Designing a minibinder for a DUF3558 protein

How can a small helical protein grip a surface where greasy and polar side chains mingle along strands, bordered by charged loops? That is the problem posed by this site on the DUF3558 domain-containing protein of Galactobacter valiniphilus. All structures and binding outcomes here are computed predictions, not measurements.

The target sequence: MALPLATALGGCVQASPVADVAASNPAGDPRALELCRQAGQAMLPSTEGLSVVADDALLIEGDATNEGQLRCTWASAGEPVLGLSVVDREDTPVLDLDNPLYRTDPRVQGGAVIVGAEGETLAEVGGVSAHFPERTLGLTIAGQAGQQLLGETSVTDAVGLLVDVSGAIAELK

The starting binder, our first parent sequence: MKPLLKYLRKRVRTVPPGSGYKLVIAEIRYAAKKGLLSREELKEIISYAKEVFRKRGLPPEAIEALEELEEEI

The two are predicted to dock like this:
């Protein structure tokens, strides 16, 4: 007996269409853009010369059964500089702290900090994620402009920027 | 769907540009090393990540990293 062709046709992905997560609106979702702008103001002393990439900004608002998601990219002269990821979650994916890329920070109560590579600065690690109890926030830098903007920021200070963002987006709900 | 898999799919969808894919790959690699996802679930999340990264036009090194991870599994 052959299984239904529908099981075999799509491979293994049936639950979420990729189109829902790839922001394809060239003008951008105004709600995503506003949240991204406010997040940037919360974590940067100035956003002069930076623009949120409209067709990359993604917002999925949470509800009783779905958890919220935010994706922001800032660019300078059309080149990505900085990125932010926010993922609300109901379940706590407490990852094993034996991983050498994991760190602790008292401001991330009940969670962990993950870096992208060994090092002490954003230039060295590339990006930082902070696993707060109810959401994960991630910050990355890109390109030479990202290195110049935040490359010398310590991992500790980068976590502080994520704490500031977490406070700012909570107030906008 | 297993909670860890739901979480990883959300991390894939929100990956920022630059080296952000490295953070997600590290989480998937760790899940594989500790047996937290079956081989089938690992192939599923990697396939999903390739689709998302291609749709977003992320640099080829992000896709290459996923292909390398897939061969480790």
């Amino acid at each position: 007996m052959a299984l239904p062709l529908a099981t075999a046709l799509g491979g293994c992905v049936q639950a979420s269409p990729v189109a829902d997560v790839a922001a394809s609106n060239p003008a951008g979702d105004p709600r995503a853009l506003e949240l991204c702008r406010q997040a940037g103001q919360a974590m940067l002393p100035s956003t002069e010369g930076l623009s949120v990439v409209a067709d990359d900004a993604l917002l999925i608002e949470g509800d009783a059964t779905n958890e919220g998601q935010l994706r922001c990219t800032w660019a300078s002269a059309g080149e990505p500089v900085l990125g932010l990821s926010v993922v609300d979650r109901e379940d706590t994916p407490v990852l094993d702290l034996d991983n050498p890329l994991y760190r602790t920070d008292p401001r991330v109560q009940g969670g962990a900090v993950i870096v992208g590579a060994e090092g002490e600065t954003l230039a060295e690690v590339g990006g930082v994620s902070a696993h707060f109890p109810e959401r994960t926030l991630g910050l990355t830098i890109a390109g030479q402009a990202g290195q110049q903007l935040l490359g010398e920021t310590s991992v500790t200070d980068a976590v502080g920027l994520l704490v500031d963002v977490s406070g700012a987006i909570a107030e906008l709900k | 769907m297993k909670p860890l898999l739901k979480y990883l799919r959300k991390r894939v969808r929100t990956v920022p540009p630059g080296s952000g894919y490295k953070l997600v790959i590290a989480e998937i690699r760790y899940a594989a090393k500790k047996g937290l996802l079956s081989r089938e679930e690992l192939k599923e999340i990697i396939s999903y990540a390739k689709e998302v990264f291609r749709k977003r036009g992320l640099p080829p090194e992000a896709i290459e990293a996923l292909e390398e991870l897939e061969e480790e599994i």

Each trial is compared with the parent sequence, the best design so far. What happens if we combine L23F, Y30R and Y48L in the binder? This is predicted to impair binding severely. In the parent sequence, Leu23 rests on target Val115, Gly116, Gly127 and Val128, Tyr30 hydrogen-bonds to target Asp96, and Tyr48 grazes target Val18 and Val21. The variant cannot be placed reliably, and no single change can be blamed.

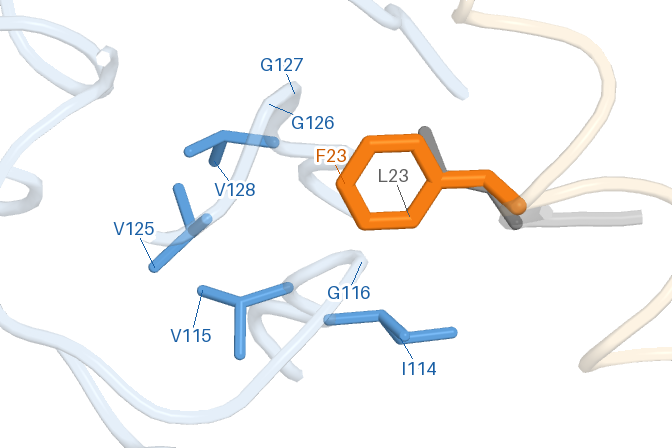
L23F overlaid on the earlier pose, with the old side chain gray, the new one orange, and target residues including Val115 and Val128 blue. Each close-up shows one of several predicted models, with close polar atoms joined by dashes; the text counts only contacts that most of the models share.

What about V15D, in the binder's loop? It is predicted to impair binding. Either side chain only brushes target Arg71, so aspartate gains no salt bridge, while binder Arg11 loses contact with target Thr136. The local contacts leave the cause unclear.

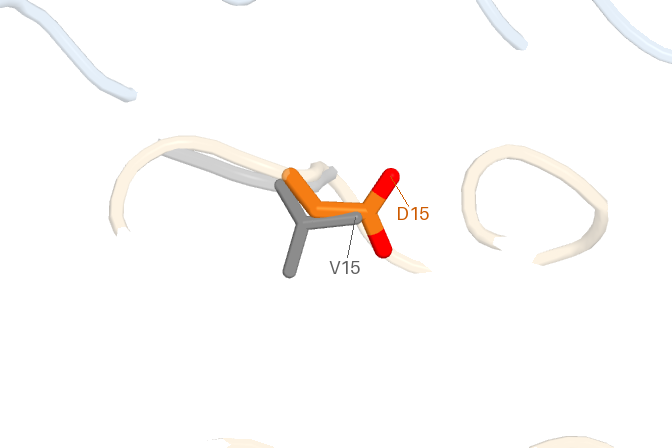
V15D, with no target residue close enough to draw.

How does L36A, just beyond the second helix, fare? It is predicted to improve binding and is carried forward. Leucine had no steady contact, and alanine merely skims target Val94. The benefit may be indirect: binder Lys6 gains a salt bridge to target Glu90, and binder Arg11 gains a hydrogen bond to target Ser85 and contact with Val87.

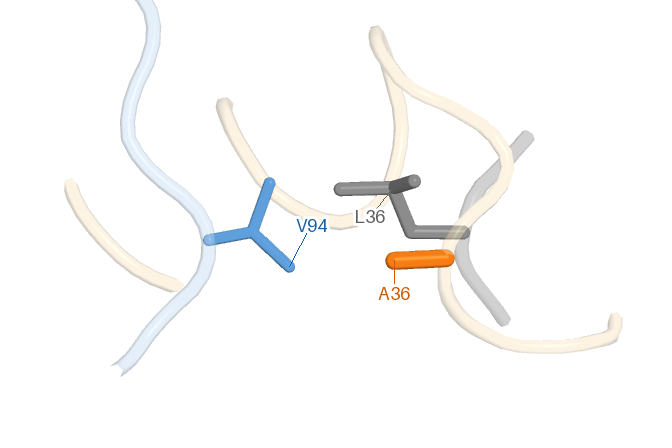
L36A beside target Val94.

Does K6R, in the first helix, make a difference? Predicted binding is essentially unchanged, so lysine stays. Both side chains form a salt bridge with target Glu90, suggesting that either positive group serves.

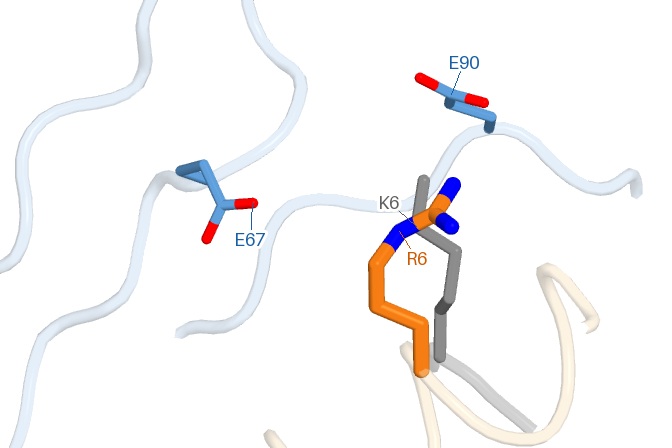
K6R with target Glu67 and Glu90.

What does one added methyl group do in G20A? The change is predicted to impair binding greatly. Gly20, in the second helix, lightly touches target Thr140, whereas the alanine variant has no dependable pose. Perhaps there is no room for a side chain, or the backbone needs glycine's flexibility.

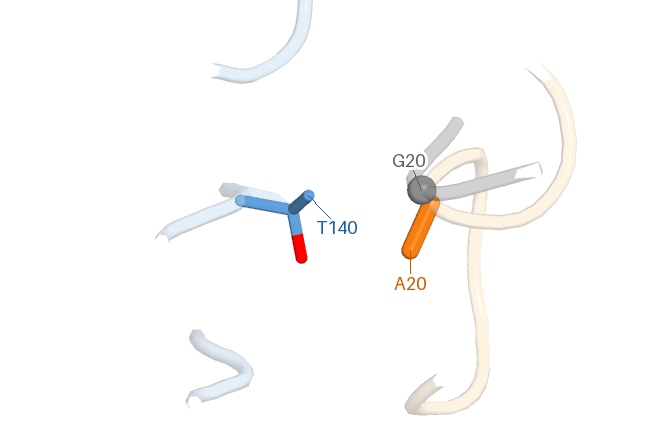
G20A next to target Thr140.

Suppose we make R13T, V15W and P17W together? This trial is predicted to impair binding sharply. Thr13 keeps the backbone hydrogen bond to target Arg71 but loses arginine's contacts with target Leu58 and Ile60. Trp15 reaches target Ser85 and Thr140, while Trp17 hydrogen-bonds to target Thr73 and loses proline's backbone bond to Thr140. The binder shifts, suggesting that the bulky rings gain contacts at the expense of overall fit.

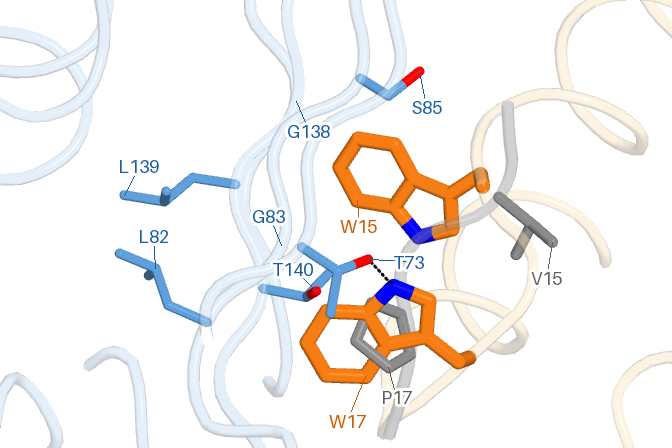
P17W and V15W among target Thr73, Leu82, Ser85 and Thr140.

Where do R11V, G20N and L23W lead? They are predicted to impair binding heavily, leaving no trustworthy pose. Valine cannot reproduce Arg11's hydrogen bonds to target Ser85 and Ser129, and the larger residues at 20 and 23 may crowd the target's strands. Their effects cannot be separated here.

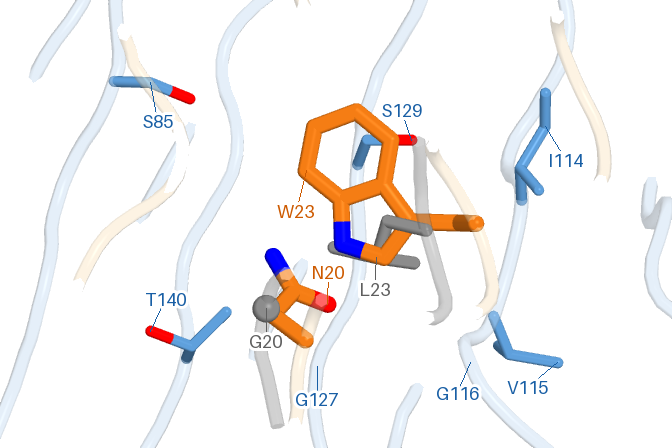
L23W and G20N near target Ile114, Val115, Gly127 and Thr140.

And R13L, T14V and A26I? Together they are predicted to improve binding, and all enter the parent sequence. Leu13 retains contact with target Leu58 and the backbone bond to Arg71, while removing a positive charge near that arginine. Val14 gives up threonine's hydrogen bond to target Ser85 but lies against Leu70, Arg71 and Ser85. Where Ala26 scarcely reached target Leu101, isoleucine meets Leu101, Ile114 and Gly116, plausibly covering a greasy patch.

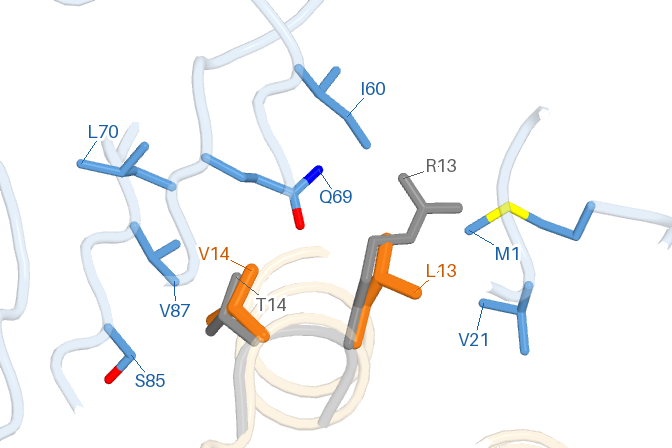
T14V and R13L with target Val21, Ile60, Leu70 and Ser85.

What if I26A alone is applied? This reversal is predicted to impair binding. Alanine loses the packing against target Leu101, Ile114 and Gly116, which supports a contribution from Ile26 itself. Isoleucine stays.

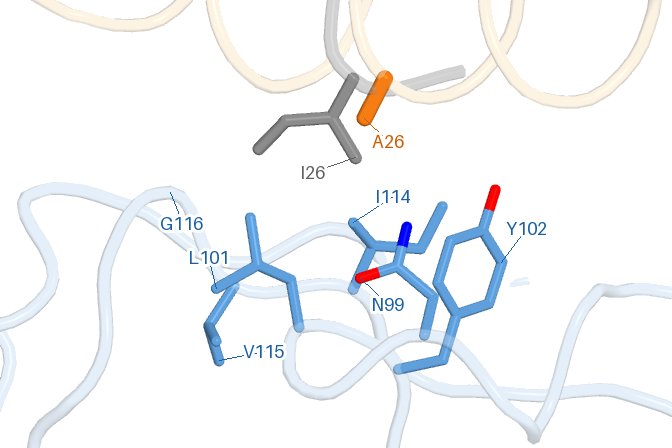
I26A facing target Leu101, Tyr102 and Ile114.

How does the first helix take K10R? Binding is predicted to stay about level, and lysine is retained. Arginine trades the salt bridge with target Glu67 for a hydrogen bond to Asn66, still touching Gln69 and Val87. The exchange may roughly balance.

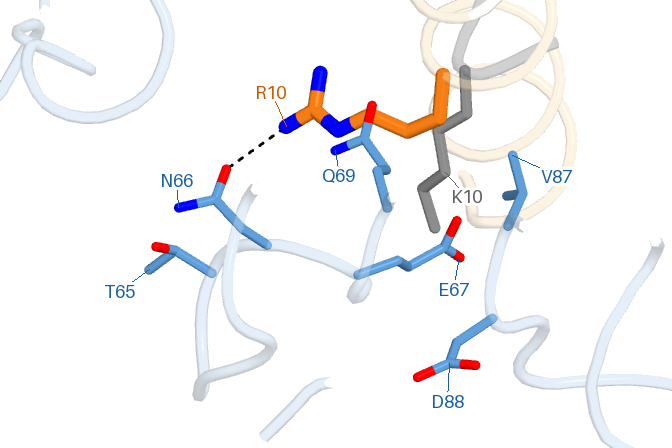
K10R among target Asn66, Glu67, Gln69 and Val87.

What comes of G18L in the loop? Predicted binding hardly moves, so glycine remains. Gly18 only grazed target Ala142, whereas leucine also meets Pro80, Val81, Leu82 and Ile141. The contacts do not explain why this added packing brings no gain.

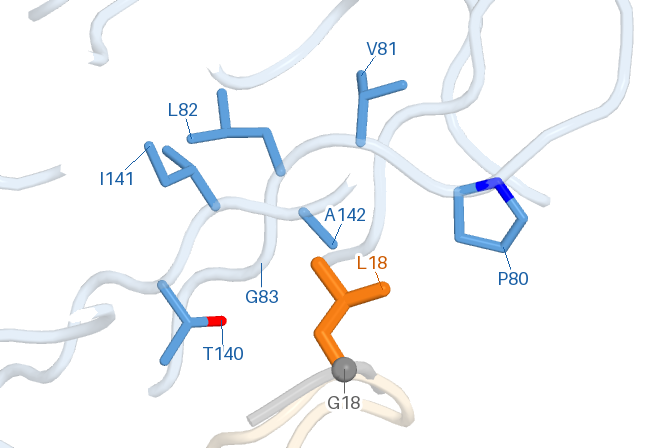
G18L near target Pro80, Leu82 and Ala142.

What should we expect from Y7T, K10N and E27H? The combination is predicted to impair binding drastically, with no reliable placement. Tyr7 had lain against target Val87 and Arg89 and hydrogen-bonded to Thr136, Lys10 had paired with target Glu67, and Glu27 had touched target Ile114. The replacements may lack the reach or charge for those roles.

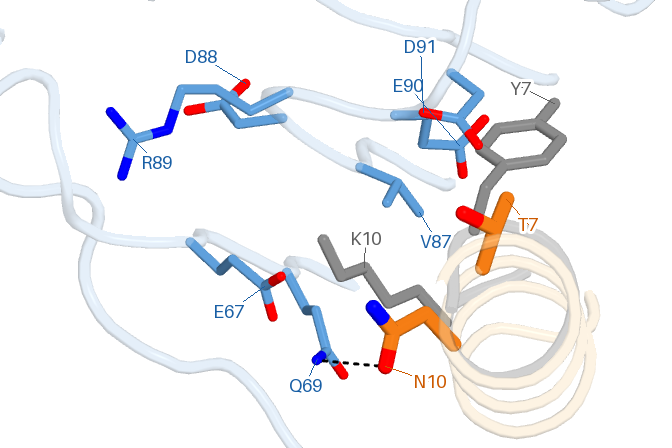
K10N and Y7T with target Glu67, Val87 and Arg89.

How about S19K, I26A and A36L? These are predicted to impair binding. Position 19 remains marginal near target Ile141, position 36 has no steady contact either way, and Ala26 only brushes the patch isoleucine covered. The result fits the earlier single changes at 26 and 36, leaving lysine's role unknown.

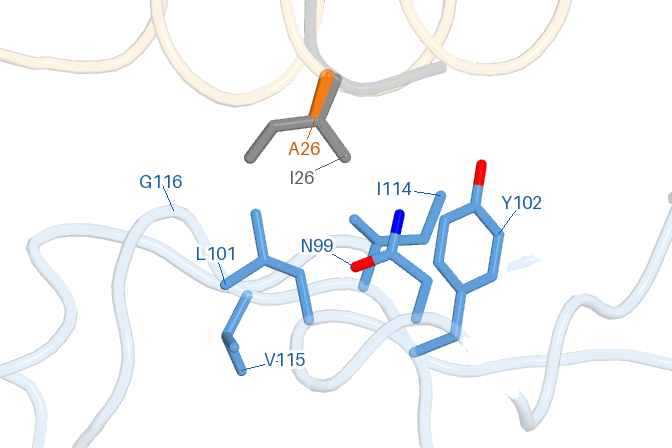
I26A beside target Leu101, Ile114 and Gly116.

What follows from Y30V in the second helix? Valine is predicted to improve binding and is kept. Like tyrosine, it contacts target Asp96 and Tyr102. Elsewhere, binder Pro3 now meets target Glu90 and Asp91, and binder Leu4 meets target Val94, although binder Lys6 loses a salt bridge to target Glu67. The smaller side chain may let the first helix settle closer.

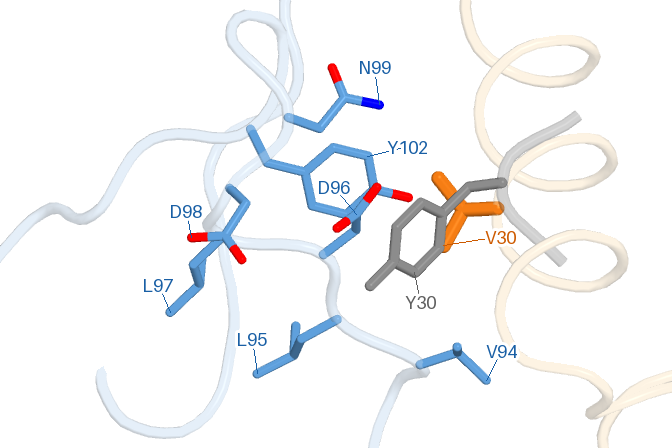
Y30V with target Val94, Asp96 and Tyr102.

What do G20V, L23F and Y48W do together? They are predicted to impair binding strongly. Val20 presses on target Thr140, Phe23 adds target Ser129 to leucine's contacts, and position 48 still has no steady partner. Binder Arg11 and Ile26 lose contact with target Val87 and Gly116, respectively. Crowding at 20 would fit the alanine result, but this trial does not isolate it.

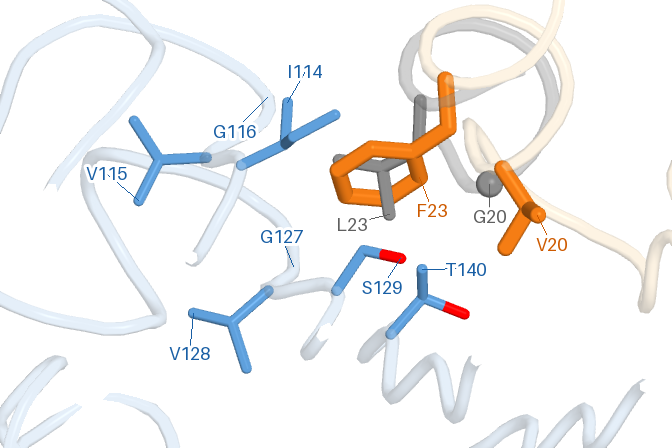
L23F and G20V against target Val115, Val128, Ser129 and Thr140.

Does A36V alter the picture? It is predicted to leave binding much the same, so alanine stays. Valine turns a glancing contact with target Val94 into a fuller one, without evident benefit.

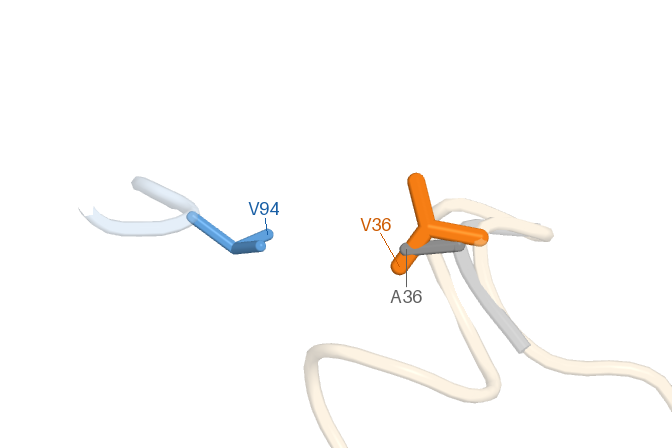
A36V next to target Val94.

The best design therefore carries R13L, T14V, A26I, Y30V and L36A, and is predicted to bind far better than the start.

Its sequence: MKPLLKYLRKRVLVVPPGSGYKLVIIEIRVAAKKGALSREELKEIISYAKEVFRKRGLPPEAIEALEELEEEI

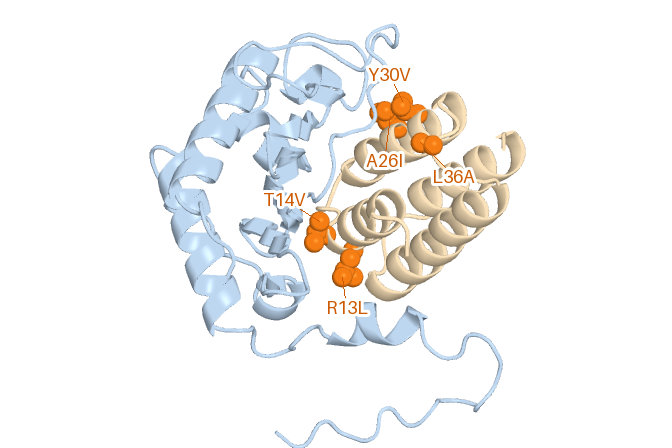
The final complex, with the target pale blue, the binder pale orange, and side chains that differ from the start as orange spheres.

So what does this target want? Along the binder's first helix, the predictions favor long side chains with polar ends: positive charges at 6 and 10 near target Glu90 and Glu67, Tyr7 reaching target Thr136, and Arg11 bonding to target Ser85 and Ser129. Nonpolar Leu13 and Val14 fit the strands, though neither was tested alone, and binder Pro16 and Pro17 lay the loop against target Thr140.

On the second helix, they favor glycine at 20, leucine at 23 against target Val115 and Val128, isoleucine at 26 over target Leu101 and Ile114, and compact valine at 30. Binder Lys33 and Lys34 pair with target Asp96, and binder Arg56 with target Asp56, all untested by changes. At 36, alanine or valine serves.

The predictions argue against a side chain at 20, aspartate at 15 and alanine at 26. They also disfavor combinations that put large aromatic rings at 15, 17 or 23, or shorten the first helix's polar side chains at 7, 10 or 11. Extra contact alone does not ensure better predicted binding.